The target is a C4-type zinc ribbon domain-containing protein from an unclassified Zixibacteria organism, possibly a single domain of it: MQKQIELLMKLQDIDYFIGELERSKDYLPDMIENLRKEMTEVADTLENHKKRLAEAKLELKSLEIEVGANNEALEKYQHQMLSIKTNKEYDALTQEIDRTKEVVSDAEDKTLLLMDEISELEQKIEEYEAKSDETRKLNVDQLEQLQNQIDAVGEKMQMKDDERKNVLVRIPKQLMSAYERIRKGRGGDVVVPVKRRSCGACYKQLEPRLVQEIKKADKVITCDSCGRILYWAGDDD

The starting design is a 70-residue minibinder: GPPEYPVDVRVTFPTRGRRETLTLRVTTTSQQRALDLALAFLVTIIILADEAADPRRARAEVDAARRRLQ

A model of the two together, with the target as the first chain:
């Protein structure tokens, strides 16, 4: 009976690590996906800044051409003003001059806003590129480490599954059925020590006679409250 | 400034004839990144704990590390 309890404790340790490895298997792919998304978002943001910079420079060039053309028109209207003979001609030309000046003023306002935006974009792009290679290498290294952890977890899981099979064949079927029933129905350990004359899992105080039977280790004894299998670990208290 | 999320965990394992100490000390501005770093560290602890000379003590260290990361 003492040997069977030792086998169950070995099985319990194996099942603990299988459980931890299964939890790792569940969340490692999510961590990789999160890191990939972060890297993609950084790359997309930089590319969007570069795209907007190129667009803003083309828009600025278009506005400069517009201002140049309207300034030429303005000079022509101002020259024509020197030869005007009637009030009707004067009013019409003045109206054209005022409209042309407004177009130039609006285009110049847009030019200033674009120049500010271009300056900001050039600064952001320079800062990103100055920081980017070392930061990118660190994120790539982290991704590689996470992938290596997935592979390591998979290898360890296979080893633990094989160890579990080797232990299972040495445990009587009735005892194995009791172990699995408790494991499925309870969190934590199935086989627990007596601590201070109490169950080490649920802490229910045990009858002194039952504690003496546990010390004998000649049969399987369970806690009346939680059903877990009890063993004597020695006099720790 | 932006919020910071520190991760500071130390775990000591008894191995044959020595004690090995693993430490994670990181500060990040992303809560998700801090959680991911802590969980990746826990995976390393679990793998090493399984290889320890005293599995019961190693289990206790893994449980304690998980508690500190919460």

The site is mostly helical. One target stretch, from Asp13 to Glu38, mixes charged groups with Tyr16, Phe17, Leu21, Tyr27 and Met31. Another supplies Asn139, Gln149, Lys156 and Lys160, and a loop adds Asp189. The binder meets this surface with two helices and the loop between them. All structures and effects described here come from computational prediction of the interface, not from measurement.

## Variant 1: positions 44, 46 and 51

Replacing Thr44 with Asn, Ile46 with His and Glu51 with Trp is predicted to be severely damaging. In the starting design's first helix, Thr44 hydrogen-bonds to target Gln149 and Ile46 rests against target Glu20, while Glu51 in the loop forms a salt bridge with target Lys156. The variant cannot be placed reliably on the target, and no single replacement can be blamed.

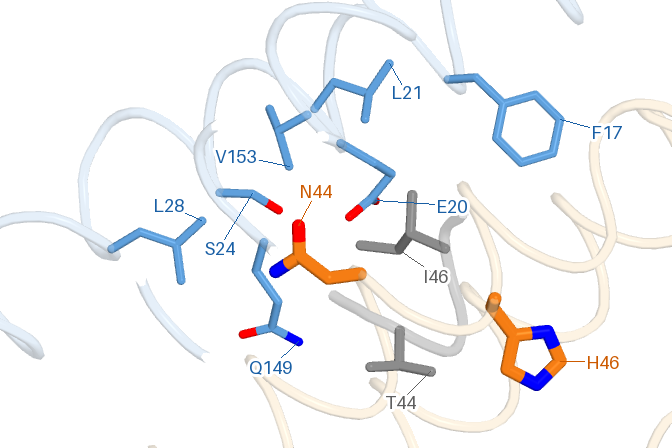
Thr44 to Asn and Ile46 to His, overlaid on the earlier pose near target Glu20 and Gln149, with old side chains gray, new ones orange and target residues blue. Each close-up shows one of several predicted models, with close polar atoms joined by dashes; some don't hold up in repeat predictions, and the text doesn't count them.

## Variant 2: position 50

Asp50 to Met is predicted to stabilize the complex greatly. In the binder's loop, Asp50 touches target Phe17 and forms salt bridges with target Lys156 and Lys160. Methionine gives up the charge but lies against all three and also reaches target Leu21. Binder Pro55 and Arg59 gain packing against target Asp13. A flexible nonpolar chain plausibly suits the Phe17 and Leu21 patch and the hydrocarbon stems of the lysines. This variant becomes the running best.

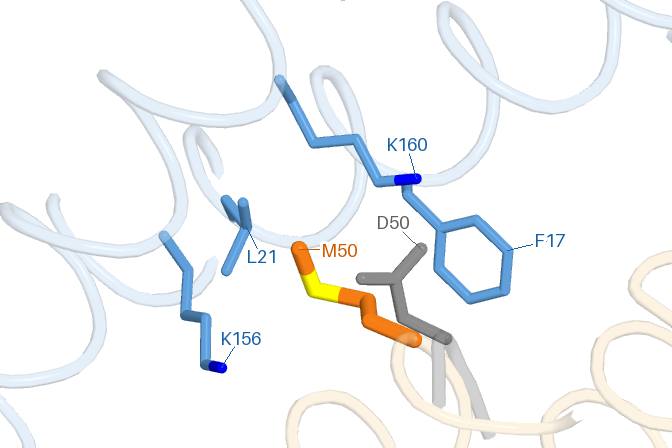
Asp50 to Met with target Phe17, Leu21, Lys156 and Lys160.

## Variant 3: positions 22, 51 and 55

Together, Leu22 to Arg, Glu51 to Asp and Pro55 to Val are predicted to destabilize the complex severely. In the running best, Leu22 lies in a strand without lasting target contact, Glu51 pairs with target Lys156, and Pro55, in the second helix, touches target Asp13. No dependable binding arrangement emerges for the variant, leaving the three effects unresolved.

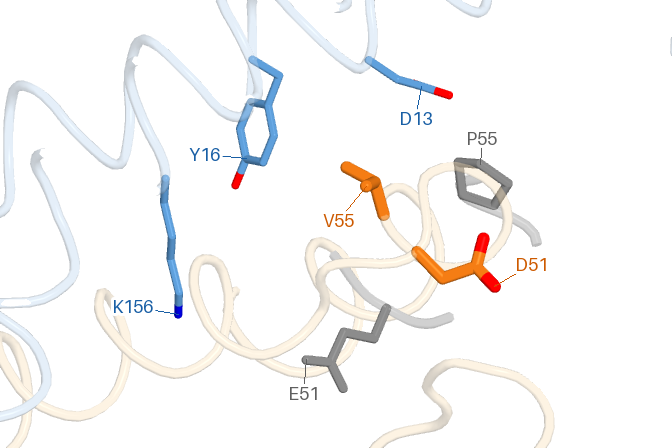
Pro55 to Val and Glu51 to Asp with target Asp13, Tyr16 and Lys156.

## Variant 4: positions 16, 50 and 55

The combination of Arg16 to Gly, Met50 to Asp and Pro55 to Val is predicted to be advantageous. Binder position 16, in a loop, has no stable target contact either way. The restored Asp50 only grazes target Phe17 and Lys160, but Val55 lies against target Tyr16, Phe17 and Glu20, where proline touched Asp13.

Binder Ile46 gains target Phe17 and Leu21, and binder Ile47 gains target Gln149. Lost are binder Ala49's packing against Phe17, Arg59's against Asp13, and Glu51's salt bridge. Valine and isoleucine may now cover the nonpolar patch in methionine's place, although no replacement is isolated. All three are carried into the new running best.

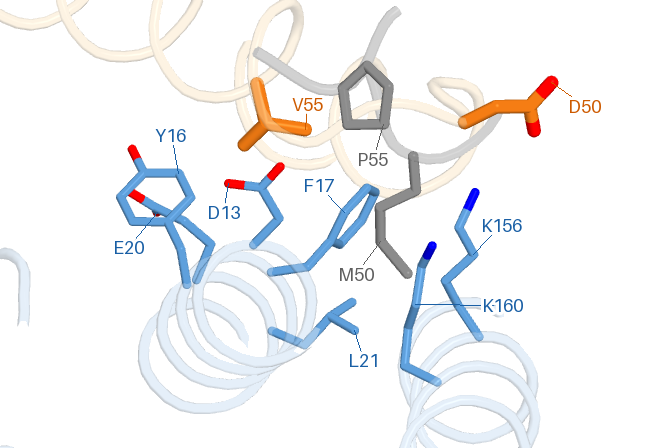
Met50 to Asp and Pro55 to Val with target Tyr16, Phe17, Glu20, Leu21 and neighbors.

## Variant 5: position 49

Ala49 to Asn is predicted to be neutral. This loop residue hydrogen-bonds to target Lys156 through the backbone in both versions, which probably explains why the side chain matters little. Binder Asp50 regains a salt bridge with that lysine without net benefit, and the running best keeps alanine.

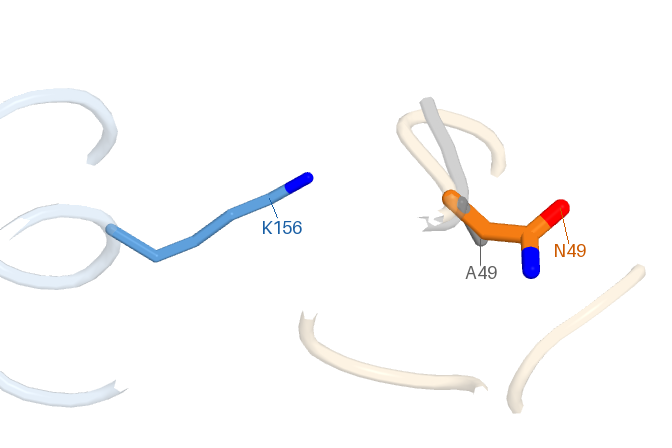
Ala49 to Asn beside target Lys156.

## Variant 6: position 50

Asp50 to Pro is predicted to be tolerated, with no gain. Aspartate skims target Phe17 and Lys160, and proline skims only Phe17, while binder Ile46 adds a backbone hydrogen bond with target Lys156. In this arrangement, position 50 seems to need no charge. Asp50 stays.

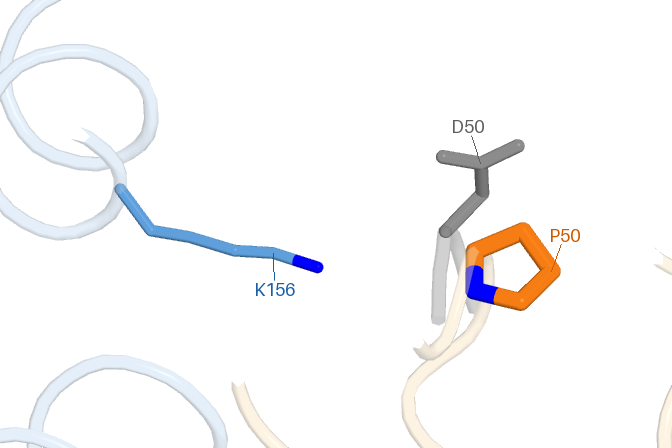
Asp50 to Pro near target Lys156.

## Variant 7: position 39

Predicted stability is essentially unchanged by Leu39 to Val. From the first helix, both side chains meet target Tyr27 and Met31, so the smaller one appears sufficient for this nonpolar surface. Binder Arg59 loses its hydrogen bond to Tyr27 at no evident cost. The running best retains leucine.

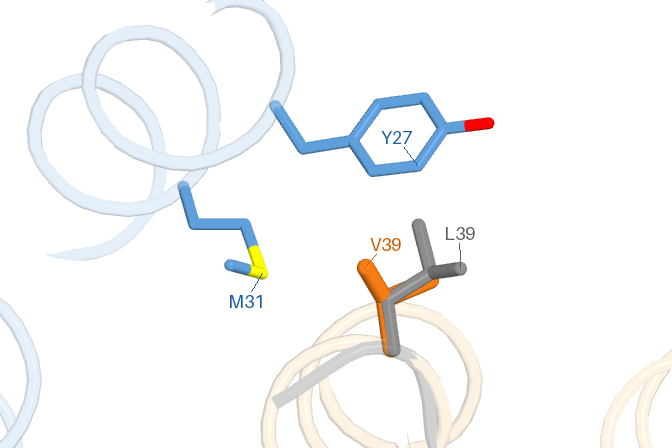
Leu39 to Val against target Tyr27 and Met31.

## Variant 8: position 32

Gln32 to Glu is predicted to be strongly damaging. Glutamine, in the first helix, lies against target Asn34, whereas glutamate hardly reaches it. The binder shifts, and its Arg59 loses the hydrogen bond to target Tyr27. As the two side chains are similar in size, the likely cause is the new negative charge or the lost amide donor.

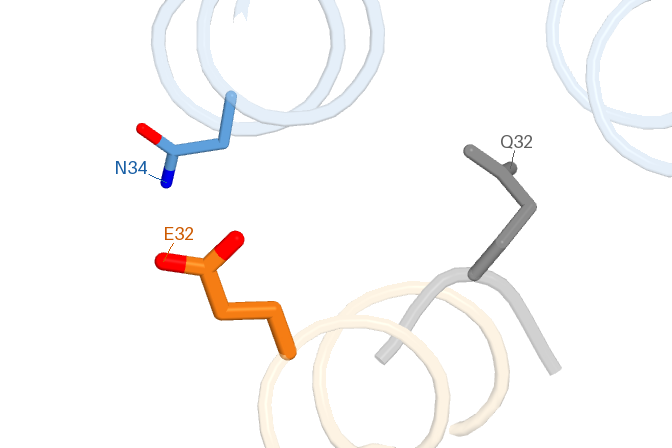
Gln32 to Glu beside target Asn34, with the old binder overlaid on the new pose.

## Variant 9: position 51

With Glu51 to Ile, the complex is predicted to be sharply destabilized. In the running best, this loop glutamate only brushes target Phe17, yet isoleucine leaves the binder without a credible docked position. So slight a contact does not explain the result.

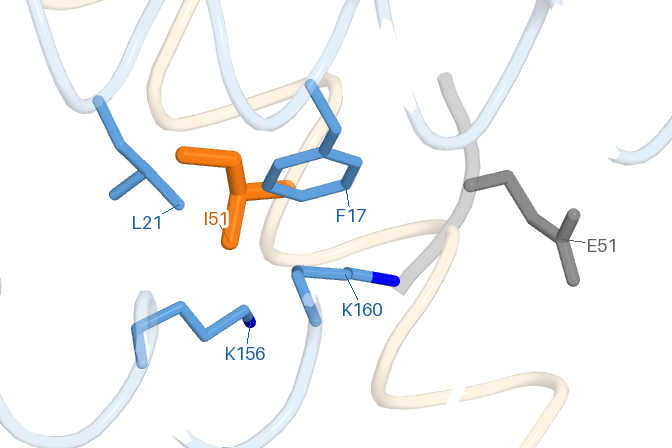
Glu51 to Ile, overlaid on the earlier pose near target Phe17, Leu21, Lys156 and Lys160.

## Variant 10: position 47

Ile47 to Leu is predicted to make little difference. Both first-helix residues fit against target Gln149, Ala152 and Val153 and form a backbone hydrogen bond with target Lys156. Leucine also packs against that lysine, and binder Ile46 gains a backbone bond to it. Either branched hydrocarbon seems to suit this surface, and Ile47 is kept.

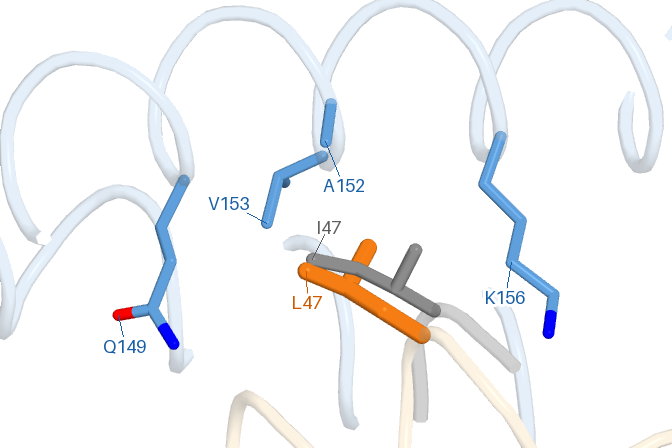
Ile47 to Leu with target Gln149, Ala152, Val153 and Lys156.

## Variant 11: position 51

Glu51 to Asp is predicted to be tolerated and leaves the running best in place. Aspartate has the same faint contact with target Phe17, and binder Ile46 adds a backbone bond to target Lys156. Set beside isoleucine, this suggests that charge or polarity matters more than length. It also casts suspicion on Leu22 to Arg in variant 3, whose other replacements have now appeared without harm, though in different backgrounds.

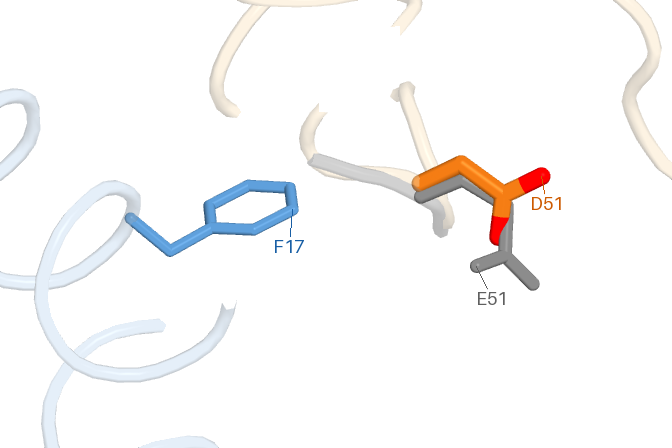
Glu51 to Asp near target Phe17.

## Variant 12: position 56

Arg56 to Met is predicted to destabilize the complex heavily. From the second helix, arginine lies against target Tyr16 and forms a salt bridge with target Asp189. With methionine, the binder's placement becomes uncertain. Methionine offers a long nonpolar chain but no charge, so the lost ion pair is the probable cause.

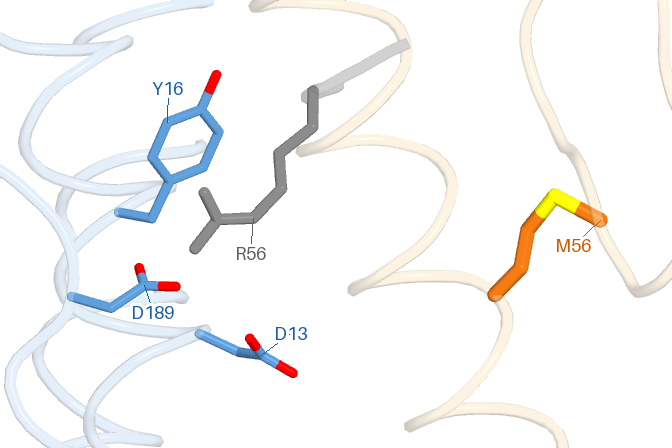
Arg56 to Met, overlaid on the earlier pose with target Asp13, Tyr16 and Asp189.

## Variant 13: position 51

A large destabilization is predicted for Glu51 to Met. Glutamate's marginal contact with target Phe17 gives way to a complex that cannot be modelled with confidence. Methionine is unbranched, so isoleucine's shape alone is unlikely to explain variant 9. The loop may need an acid for its conformation or for attraction to the target's lysines, but the contacts do not settle this.

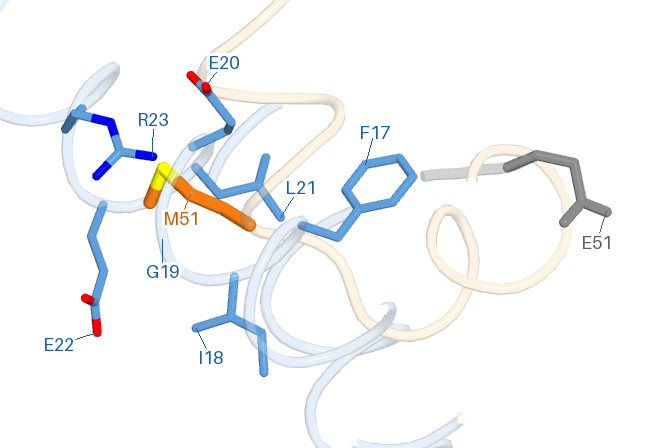
Glu51 to Met, overlaid on the earlier pose beside target Phe17 through Arg23.

## Variant 14: position 39

Leu39 to Tyr is predicted to be tolerated, without advantage. Tyrosine keeps target Tyr27 and trades target Met31 for Ser24, both packing against it and hydrogen-bonding to its backbone. Binder Val43 gains target Leu28 and Ile46 gains a backbone bond to target Lys156, while Arg59 loses its bond to Tyr27. The position evidently has room for varied sizes. Leu39 remains.

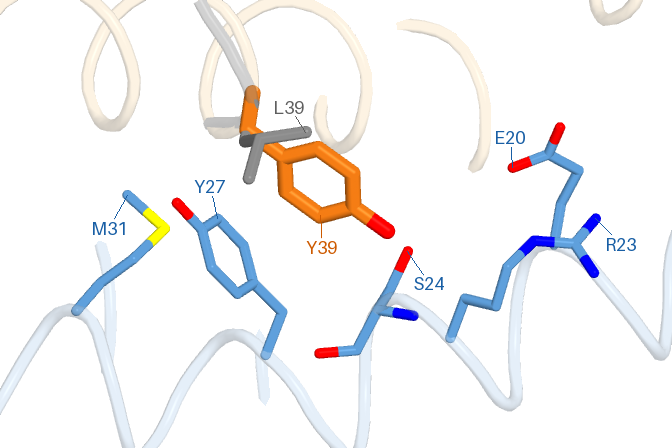
Leu39 to Tyr with target Ser24, Tyr27, Met31 and neighbors.

## Variant 15: positions 36, 39 and 50

Asp36 to Gln, Leu39 to Met and Asp50 to Glu are jointly predicted to be very damaging, and no trustworthy pose results. In the running best, Asp36 in the first helix touches target Met31 and hydrogen-bonds to target Asn34, Leu39 covers target Tyr27 and Met31, and Asp50 is peripheral. Since positions 39 and 50 accept other residues, position 36 is a reasonable but unproven suspect.

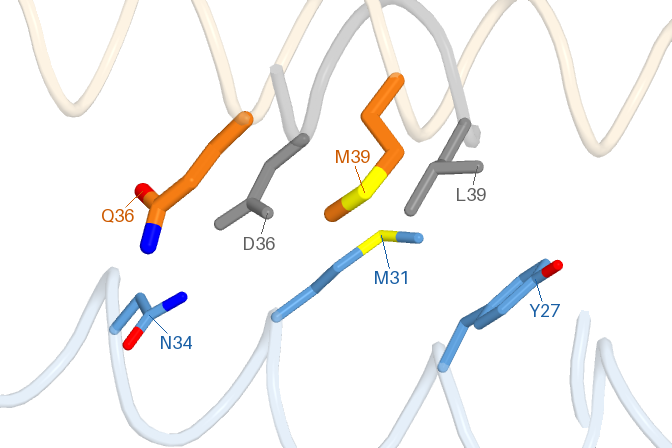
Leu39 to Met and Asp36 to Gln, overlaid on the earlier pose with target Tyr27, Met31 and Asn34.

## Variant 16: position 33

For Arg33 to Gln, the predicted effect is negligible. This first-helix arginine touches target Leu35, pairs with target Glu38 and hydrogen-bonds to target Asn139. Glutamine retains only the hydrogen bond, while binder Ile46 gains a backbone bond to target Lys156. Unlike that of Arg56, this salt bridge appears dispensable. The running best keeps arginine.

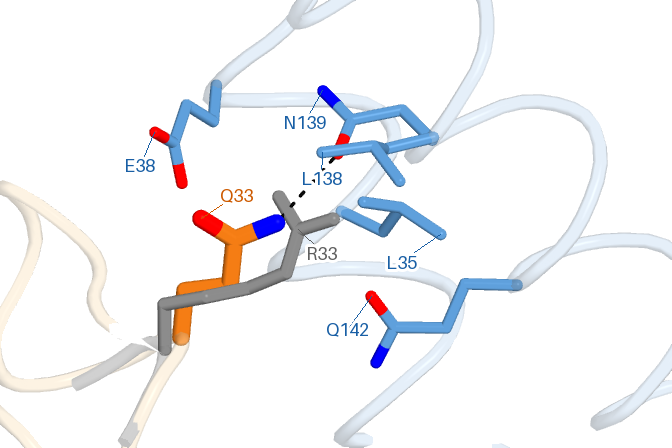
Arg33 to Gln with target Leu35, Glu38, Asn139 and neighbors.

## Variant 17: positions 39, 40 and 44

Combining Leu39 to Met, Ala40 to Pro and Thr44 to Asp is predicted to be highly damaging. Beforehand, Leu39 meets target Tyr27 and Met31, while Ala40's backbone and Thr44 both hydrogen-bond to target Gln149. Afterwards, no convincing complex is found. Proline may distort the first helix, and aspartate lacks threonine's hydroxyl donor. Met39 also appears in variant 15, so it cannot be cleared.

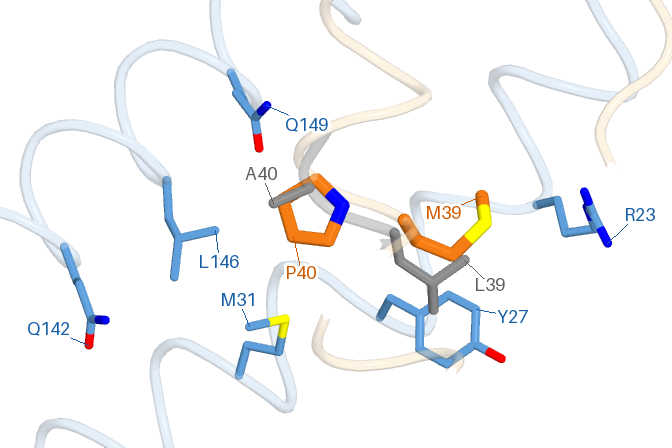
Ala40 to Pro and Leu39 to Met with target Tyr27, Met31, Gln149 and neighbors.

## Variant 18: positions 40, 43 and 46

Ala40 to Ser, Val43 to Leu and Ile46 to Gln are predicted to destabilize the complex drastically, leaving its geometry undefined. In the running best's first helix, Ala40 makes its backbone bond to target Gln149, Val43 sits against target Ser24 and Gln149, and Ile46 covers target Phe17, Glu20 and Leu21. Leucine could crowd the interface and glutamine could bury a polar group, but these effects cannot be separated.

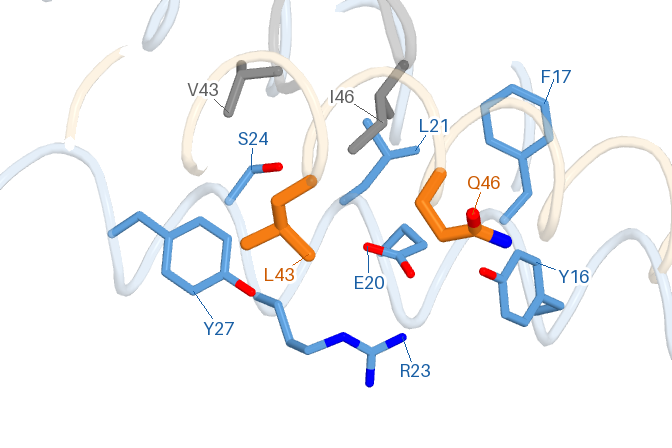
Ile46 to Gln and Val43 to Leu, overlaid on the earlier pose with target Phe17, Leu21, Ser24 and neighbors.

## What the target wants

The overall best is variant 4, which differs from the start only by Arg16 to Gly and Pro55 to Val and is predicted to form a far more stable complex: GPPEYPVDVRVTFPTGGRRETLTLRVTTTSQQRALDLALAFLVTIIILADEAADVRRARAEVDAARRRLQ

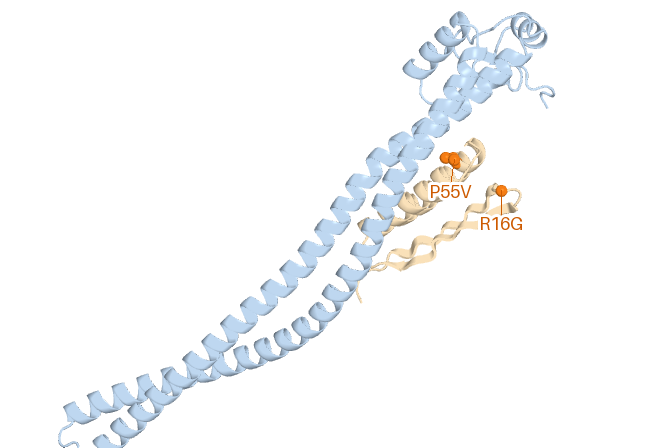
The final complex, with the target pale blue, the binder pale orange and side chains that differ from the start as orange spheres.

The predictions favor nonpolar cover for target Phe17 and its neighbors, supplied here by binder Ile46 and Val55, and by Met50 in an earlier arrangement. Binder position 47 takes isoleucine or leucine against target Ala152 and Val153. Around this core, the predictions favor Arg56 opposite target Asp189, a neutral Gln32 beside target Asn34, and an acid at binder position 51.

Binder positions 33, 39, 49 and 50 are more forgiving, and extra contacts from them do not necessarily improve predicted binding. Avoid glutamate at 32, methionine at 56, and isoleucine or methionine at 51. Binder Asp36, Ala40, Val43, Thr44 and Ile46, which hold target Asn34, Gln149 and the nonpolar patch, also seem worth preserving, although they are only ever replaced in combination.